Design review of an antibody Fv against a UBX domain-containing protein

The starting design is an antibody Fv that sits mainly on a loop of its target, a UBX domain-containing protein from Bilateria. All structures and effects described here come from a model: they are plausible predictions, unchecked by experiment.

Target sequence: MPGIFSFGLIYISDPQTSLMIRFPDGNKQQLAVSRKSKLMALVLYVAENGFSNERYELVTNFPRRKLSYMDFELTLEDVGLYPQESVFVQAR

Starting design: VH: QVQLQESGPGLVKPSQTLSLTCTVSGGSIISPYYYWSWIRQPPGKGLEWIGVIDLDGDTFYSPSLKSRVSISWDTSKNQFSLKLSSVTPADTAVYYCARVKIAPKTAYLDYWGQGTMVTVSS VL: QSALTQPPSVSGTPGQSVTISCAGANNDVELGNFLSWYQQLPGTAPKLMIYKVSLRPSGIPDRFSGSKSGNTASLTISGLQAEDEADYYCASQTDNLTWVFGTGTKLTVL

Predicted starting complex, target first:
């Protein structure tokens, strides 16, 4: 299990959200992290997994929203990524 | 406060391309929080959604109009535009532009232009 | 053709409550949090009255209320006033970033 604080994501603090990160190569990861984590932390986590923000963007659907263009200082709660959500990583 | 204003010719001949522009003031057309849409209303009839353009310029259209419609924008002028090809008198309508608020788990048309009447006639 | 069906007309007298329904077709549109209502006064552009089924934008009187039961949404106007005479449309998302309007309802205030 990753450490308590990885890439600015806070894994054990309440309240939490469950994110399913879907990568373009077909891999997926489920994260349970604090809703107070910043969007920047999610972007950096995805970049560390090989999908840099320069070449890839984060998207949710229904409605289609492009998170990578939002203010990265917003929390996951501020951008509505709770109580659970799928986040897609796609080429820009 | 944001305002939208439609502009373009009020009379178009059959088989030609209808072309309209919406000028947005009081806010940037480039936004992750708002997309931009066209809607029309034939005289005495209901509202018909035409399509939307997102912040990357990607477009989504009504299935019934998809083969004839194109929405584009000019971000330097803060404008987005509608082209409808091969028009017939059935395309006579008031055309509205509108802002789509994009929010978590919902979306809606929060500001509308005043509308512009386009008549398709010889 | 619309996947959201509304009655063509409804009427009421001042002070009465009236309800306008918006029903999704079984196979085309399933109503959810994308349901919104628009008022169109004669000769004017539509105006947002209700979004996310039941929420009012700032400036919309609380005598306008929205609800949903099953695949039918409702707009209720209490304390009906003469200026409420208008056409009313529901709308909902049919796919990611695609929309449909309801068939429209003319409200007459007697």
């Amino acid at each position: 299990m990753p450490g308590i604080f990885s890439f600015g994501l806070i894994y054990i603090s309440d309240p939490q959200t469950s994110l399913m990160i879907r990568f373009p190569d077909g891999n997926k990861q489920q994260l349970a992290v604090s809703r107070k984590s910043k969007l920047m932390a999610l972007v950096l986590y995805v970049a560390e997994n090989g999908f840099s923000n320069e070449r890839y963007e984060l998207v949710t659907n229904f409605p289609r929203r492009k998170l990578s263009y939002m203010d990265f200082e917003l929390t996951l709660e501020d951008v509505g990524l709770y109580p659970q959500e799928s986040v897609f990583v796609q080429a820009r | 406060q944001v305002q939208l204003q439609e502009s373009g010719p009020g009379l178009v001949k059959p088989s030609q391309t209808l072309s309209l522009t919406c000028t947005v003031s009081g806010g940037s057309i480039i936004s992750p929080y708002y997309y931009w849409s066209w809607i029309r209303q034939p005289p005495g009839k209901g509202l018909e959604w035409i399509g939307v353009i997102d912040l990357d310029g990607d477009t989504f259209y009504s299935p019934s109009l998809k083969s004839r419609v194109s929405i584009s924008w000019d971000t330097s002028k803060n404008q987005f535009s509608l082209k409808l090809s091969s028009v017939t008198p059935a395309d006579t309508a008031v055309y509205y532009c509108a802002r789509v608020k994009i929010a978590p788990k919902t979306a809606y048309l929060d500001y509308w232009g005043q509308g512009t009447m386009v008549t398709v006639s010889s | 053709q619309s996947a959201l069906t509304q009655p063509p007309s409804v009427s009421g007298t001042p002070g009465q409550s009236v309800t306008i329904s918006c029903a999704g077709a079984n196979n085309d549109v399933e109503l959810g949090n994308f349901l919104s209502w628009y008022q169109q006064l004669p000769g004017t552009a539509p105006k947002l009255m209700i979004y996310k089924v039941s929420l009012r934008p700032s400036g919309i009187p609380d005598r306008f209320s929205g609800s949903k039961s099953g695949n039918t949404a409702s707009l209720t106007i209490s304390g009906l006033q003469a200026e409420d005479e208008a056409d009313y449309y529901c709308a909902s998302q049919t796919d990611n970033l695609t929309w449909v309007f309801g068939t429209g309802t003319k409200l007459t205030v007697l």

Heavy-chain residues carry H:, light-chain residues L:, and target residues no prefix; numbering is sequential along each chain. CDR-H2 aspartates form salt bridges with Arg64 and Lys66, CDR-H1 rests on Tyr69 and Met70, and CDR-H3 covers Pro63, Arg65 and Gly80 and reaches Glu85. The light chain meets Asn61 through Arg64. Each variant is built on the baseline, the best design up to that point.

1. The mutation is leucine in place of H:Ala103, which grazes Pro63 and Arg65. The model flags it as probably indistinguishable from the baseline, and it is not kept. Leucine comes no closer, so its extra bulk seems to find nothing to cover.

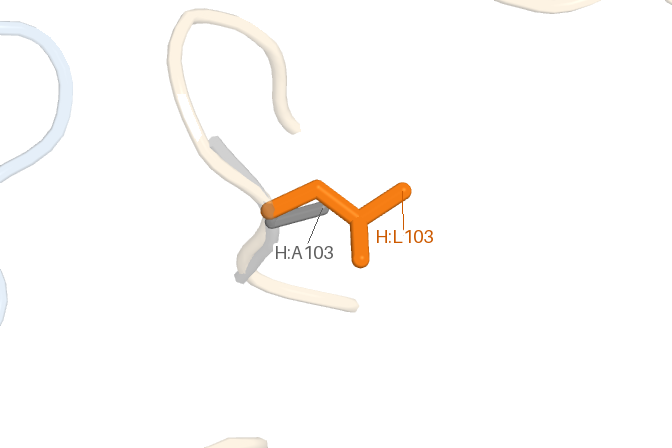
Leucine in place of H:Ala103, with the old side chain gray, the new one orange, and no target residue (blue in other close-ups) near enough to draw. In every panel, a dashed line is a polar contact in that particular model; the text follows the consensus of the predictions, so the two can differ.

2. Glutamate goes in place of H:Asp58, which forms salt bridges with Arg64 and Lys66. Computed against the baseline, the outcome is flat for binding, and aspartate stays. Glutamate pairs only with Arg64; keeping the negative charge may be enough.

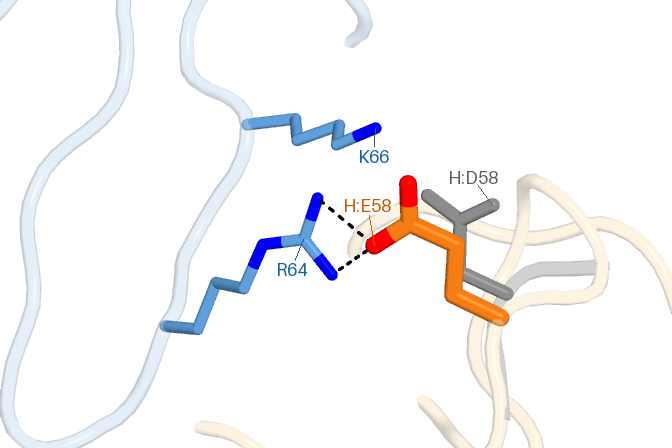
Glutamate in place of H:Asp58, with Arg64 and Lys66.

3. This variant has leucine in place of H:Ile102, which lies against Pro63 and Arg65; glutamate in place of L:Asp95, which brushes Phe62; and glutamine in place of L:Leu97, which rests on Arg64. With these in place, predicted binding is stronger, and the variant becomes the baseline. Each keeps its predecessor's contacts, while some packing on Lys66 and the L:Asn96 hydrogen bond to Asn61 disappear. The contacts neither explain the gain nor single out a mutation.

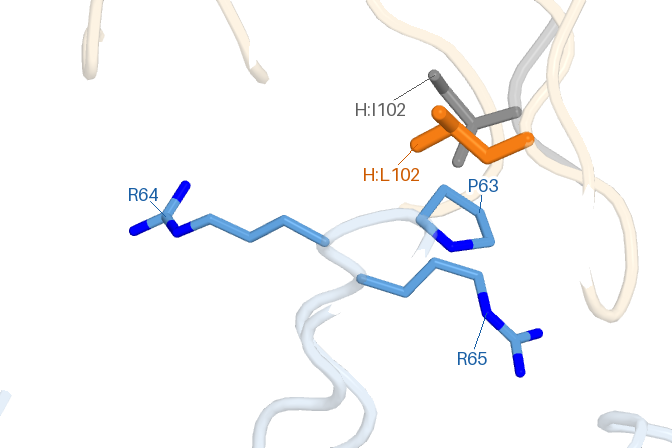
Leucine in place of H:Ile102, with Pro63, Arg64 and Arg65.

4. Glutamate goes in place of H:Phe60, which packs against Arg64. The model flags this as probably tighter than the baseline, and it is carried forward. Glutamate hardly reaches Arg64, and H:Asp58 loses its salt bridge there. Direct contacts do not account for the gain, though longer-range attraction to this basic loop might.

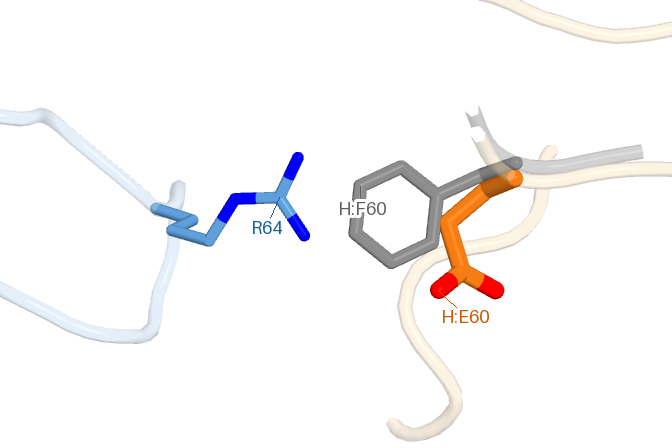
Glutamate in place of H:Phe60, with Arg64.

5. The mutations are valine in place of H:Tyr33, which rests on Met70; proline in place of H:Ala107, which grazes Pro63; and alanine in place of L:Phe34, which covers Phe62 and Pro63. The computed outcome is strongly negative for binding, and the baseline stands. Proline packs on Pro63, but valine and alanine lose steady contact. Uncovering hydrophobic surface at both sites probably outweighs the small gains elsewhere.

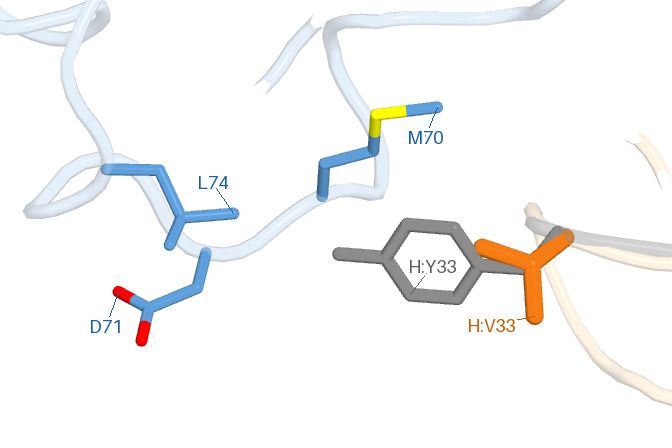
Valine in place of H:Tyr33, with Met70, Asp71 and Leu74.

6. Leucine in place of H:Ala103, at the edge of Pro63 and Arg65, is now paired with leucine in place of L:Gln93, which brushes Pro63. With both in place, modelled binding is stronger, making this the baseline. H:Leu103 remains peripheral, L:Leu93 grazes Phe62 as well as Pro63, and H:Pro104 gains packing on Arg65. The flat first variant hints that L:Leu93 contributes, perhaps through a more hydrophobic rim, but it is never tested alone.

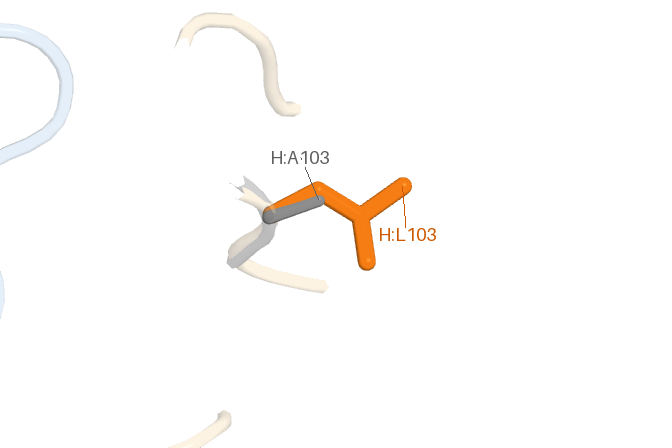
Leucine in place of H:Ala103, with no target residue near enough to draw.

7. This variant has leucine in place of H:Tyr33, on Met70; lysine in place of H:Asp54, now salt-bridged to Lys66; and lysine in place of L:Leu31, which now packs on Phe62. The model flags it as probably far looser than the baseline, and it is dropped. Leucine only skims Met70, H:Lys54 grazes Arg64 with no salt bridge, and L:Lys31 has no steady contact. Lost packing and positive charge near a basic loop are both plausible causes.

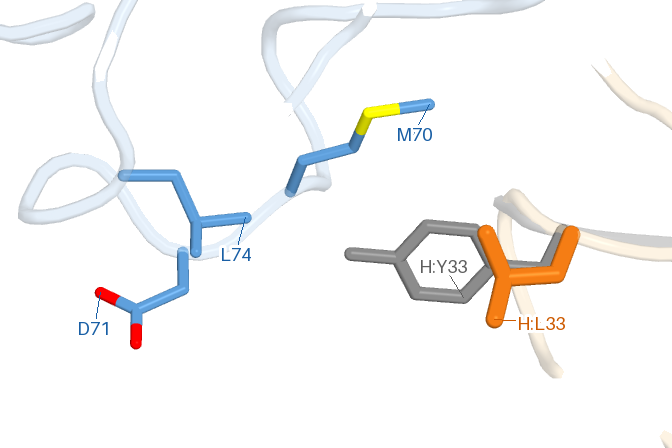
Leucine in place of H:Tyr33, with Met70, Asp71 and Leu74.

8. Phenylalanine goes in place of H:Trp36, which has no steady target contact. The computed outcome is flat for binding, so tryptophan stays. Phenylalanine makes no steady contact either, and presumably fills the same structural role.

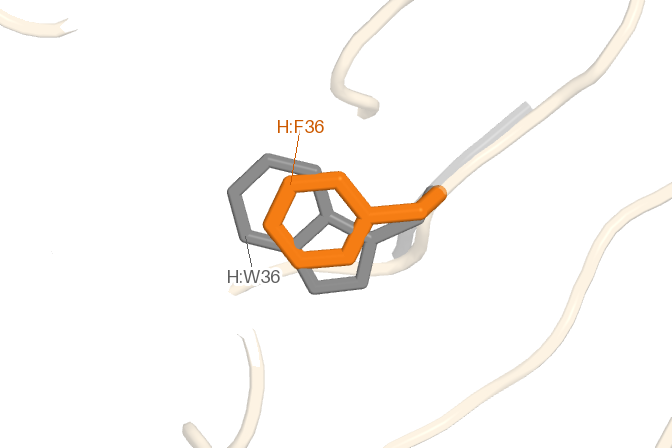
Phenylalanine in place of H:Trp36, with no target residue near enough to draw.

9. Glutamate goes in place of H:Asp56, which forms a salt bridge with Lys66, hydrogen-bonds to and packs on Tyr69, and lies near the like-charged Glu57. With it in place, expected binding is about the same, and the baseline stands. Glutamate keeps all of this and adds packing on Lys66, suggesting that the carboxylate matters more than its reach.

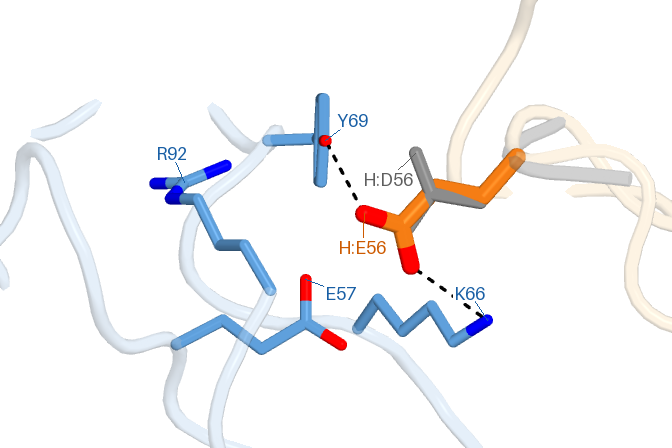
Glutamate in place of H:Asp56, with Glu57, Lys66 and Tyr69.

10. Tyrosine goes in place of both H:Asp56, the partner of Lys66 and Tyr69, and L:Phe34, which covers Phe62 and Pro63. The model flags the pair as probably far looser than the baseline, and neither is kept. It finds no reliable binding arrangement, so new contacts cannot be read. Losing the acid or crowding the site with a hydroxyl could be responsible.

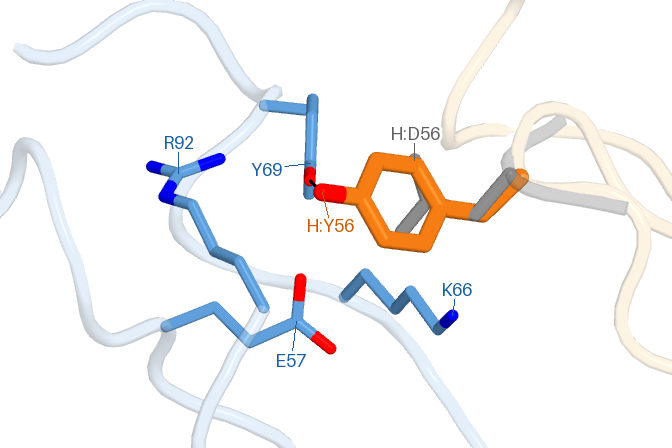
Tyrosine in place of H:Asp56, with Glu57, Lys66 and Tyr69.

11. The mutations are glycine in place of H:Asp58, now paired with Lys66 near Glu57, and tyrosine in place of H:Pro104, which lies on Arg65 and Gly80. The computed outcome is strongly negative for binding, and both are dropped. Glycine makes no steady contact. Tyrosine keeps Gly80 but trades Arg65 for packing and a backbone hydrogen bond at Tyr82. That apparently cannot offset the lost salt bridge, the lost proline, or both.

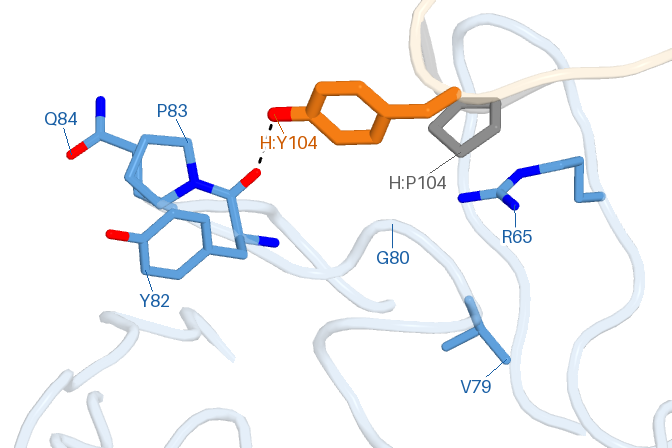
Tyrosine in place of H:Pro104, with Arg65, Gly80 and Tyr82.

12. Leucine goes in place of both H:Pro104, on Arg65 and Gly80, and L:Gln97, which now hydrogen-bonds to the Asn61 backbone and rests on Arg64. With these in place, predicted binding is far weaker, and the baseline stands. The model cannot place the complex with confidence. Since the starting design accommodates L:Leu97, suspicion leans toward losing proline's rigidity, without proof.

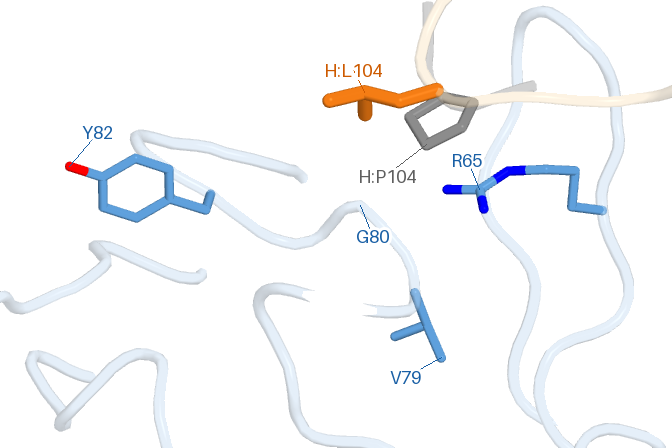
Leucine in place of H:Pro104, with Arg65, Val79 and Gly80.

13. Tyrosine goes in place of L:Gln97, which touches Arg64 and the Asn61 backbone. The model flags it as probably far looser than the baseline, so glutamine stays. Tyrosine hydrogen-bonds to Asn61 and packs on it and Phe62, but leaves Arg64. H:Ala107 loses its packing on Pro63 and L:Leu31 on Phe62, although L:Leu93 gains some on Phe62. The bulky ring likely disturbs its neighbors' fit.

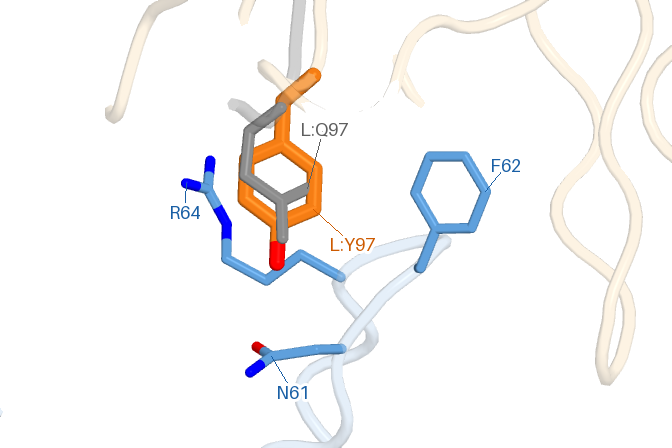
Tyrosine in place of L:Gln97, with Asn61, Phe62 and Arg64.

14. This variant has glutamate in place of H:Tyr35, which packs on Arg64 and hydrogen-bonds to its backbone, and tyrosine in place of H:Asp56, the partner of Lys66 and Tyr69. The computed outcome is strongly negative for binding, and it is dropped. Glutamate barely reaches Arg64, and tyrosine retains only packing on Tyr69. The lost hydrogen bonds and salt bridge are the likely cost.

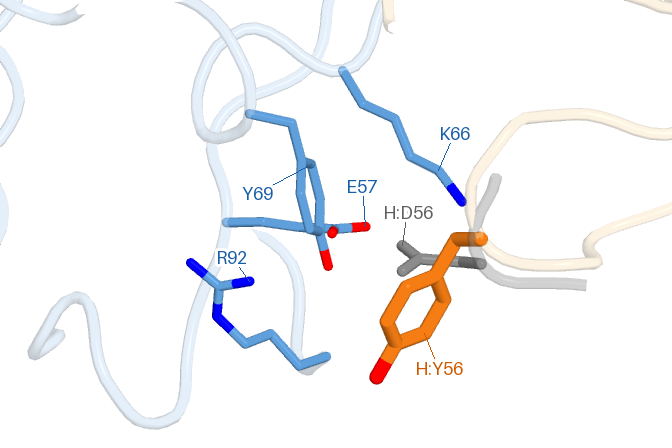
Tyrosine in place of H:Asp56, with Glu57, Lys66 and Tyr69.

15. Arginine goes in place of L:Gln97, beside Asn61 and Arg64. With it in place, modelled binding is weaker, and the baseline stands. Arginine hydrogen-bonds to Asn61 and packs on Phe62, but its positive charge lies close to Arg64, and repulsion probably outweighs those contacts.

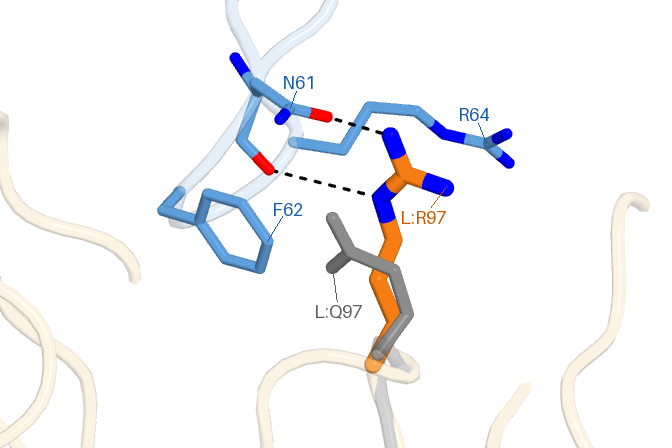
Arginine in place of L:Gln97, with Asn61, Phe62 and Arg64.

16. The mutations are leucine in place of H:Pro104, on Arg65 and Gly80, and valine in place of L:Phe34, on Phe62 and Pro63. The model flags them as probably far looser than the baseline, and neither is kept. Leucine retains only Gly80 and valine only Phe62, where L:Leu93 takes over packing from L:Leu31. Thinner coverage of Pro63 and Arg65 may be the cause.

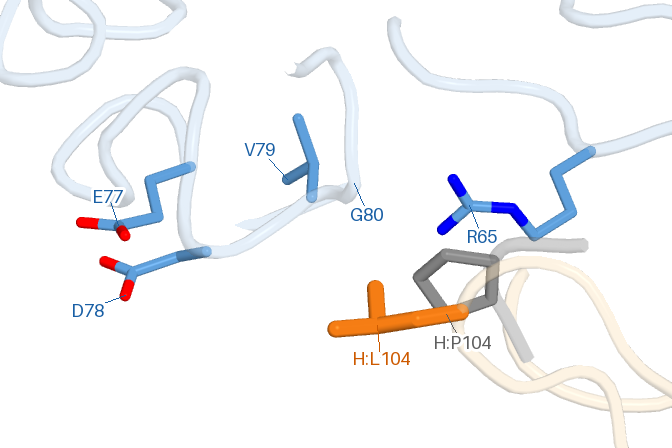
Leucine in place of H:Pro104, with Arg65, Val79 and Gly80.

17. This variant has leucine in place of L:Phe34, on Phe62 and Pro63; proline in place of L:Glu95, which brushes Phe62; and glutamate in place of L:Gln97, beside Asn61 and Arg64. The computed outcome is flat for binding, so the baseline stands. Leucine keeps only Phe62, and proline stays peripheral. Glutamate packs along Phe62 through Arg64 and hydrogen-bonds to the backbone of both, possibly compensating for the missing ring.

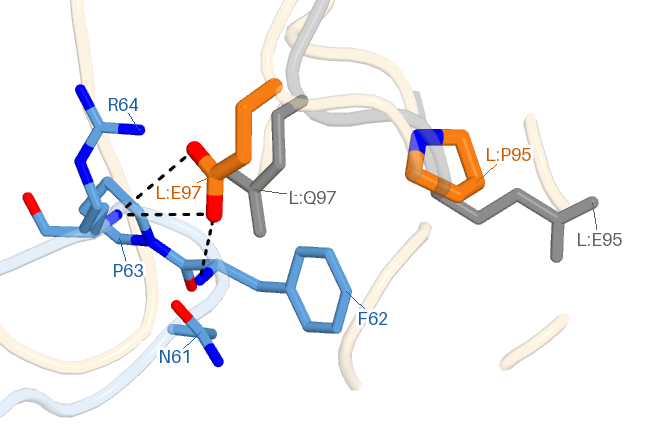
Glutamate in place of L:Gln97 and proline in place of L:Glu95, with Asn61, Phe62, Pro63 and Arg64.

18. Isoleucine goes in place of H:Pro32, which lies against Tyr69 and Met70. With it in place, predicted binding is weaker, and proline stays. Isoleucine keeps both contacts and H:Lys105 gains a hydrogen bond to the Gln84 backbone, but H:Tyr33 comes off Met70. Proline may shape the loop that positions this tyrosine.

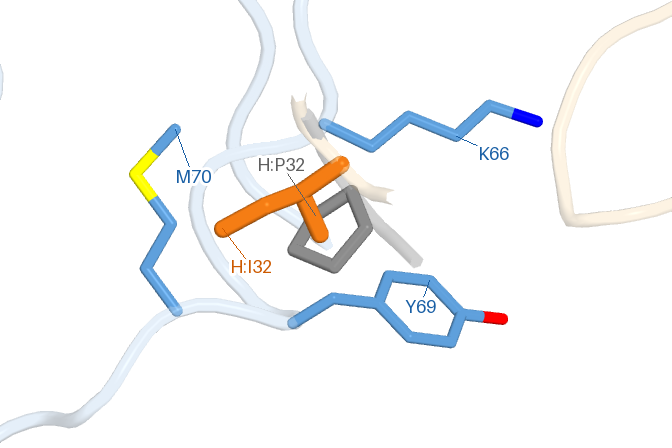
Isoleucine in place of H:Pro32, with Lys66, Tyr69 and Met70.

The best design is variant 6, which carries H:Glu60, H:Leu102, H:Leu103, L:Leu93, L:Glu95 and L:Gln97. It is predicted to bind far more strongly than the start, with a confidently modelled interface.

Final design: VH: QVQLQESGPGLVKPSQTLSLTCTVSGGSIISPYYYWSWIRQPPGKGLEWIGVIDLDGDTEYSPSLKSRVSISWDTSKNQFSLKLSSVTPADTAVYYCARVKLLPKTAYLDYWGQGTMVTVSS VL: QSALTQPPSVSGTPGQSVTISCAGANNDVELGNFLSWYQQLPGTAPKLMIYKVSLRPSGIPDRFSGSKSGNTASLTISGLQAEDEADYYCASLTENQTWVFGTGTKLTVL

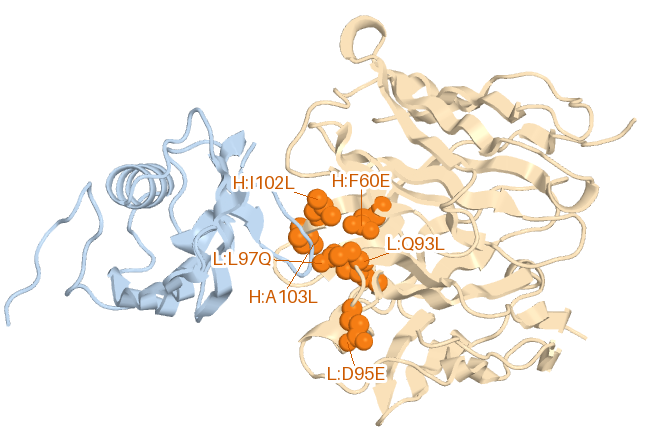
The whole final complex, with the target pale blue, the binder pale orange and side chains that differ from the start as orange spheres.

For this target, the predictions favor acids facing the basic loop: H:Asp54, H:Asp56 and H:Asp58 around Lys66, with glutamate tolerated at the latter two, and H:Glu60 toward Arg64. They favor hydrophobic cover for Phe62 and Pro63 from L:Leu31, L:Phe34 and H:Leu102, and for Tyr69 and Met70 from H:Pro32, H:Tyr33 and H:Leu55. H:Tyr35 holds the Arg64 backbone, H:Pro104 fits against Arg65 and Gly80, and H:Lys105 pairs with Glu85. At L:97 they favor a medium-sized polar side chain that can bond to the loop's backbone.

The clearest things to avoid are tyrosine or arginine at L:97 and isoleucine at H:32, each tested alone. Removing CDR-H2 acids, replacing H:Pro104 or H:Tyr35, shrinking H:Tyr33, and putting alanine, valine or tyrosine at L:34 also look unfavorable, but that evidence comes only from combined mutations.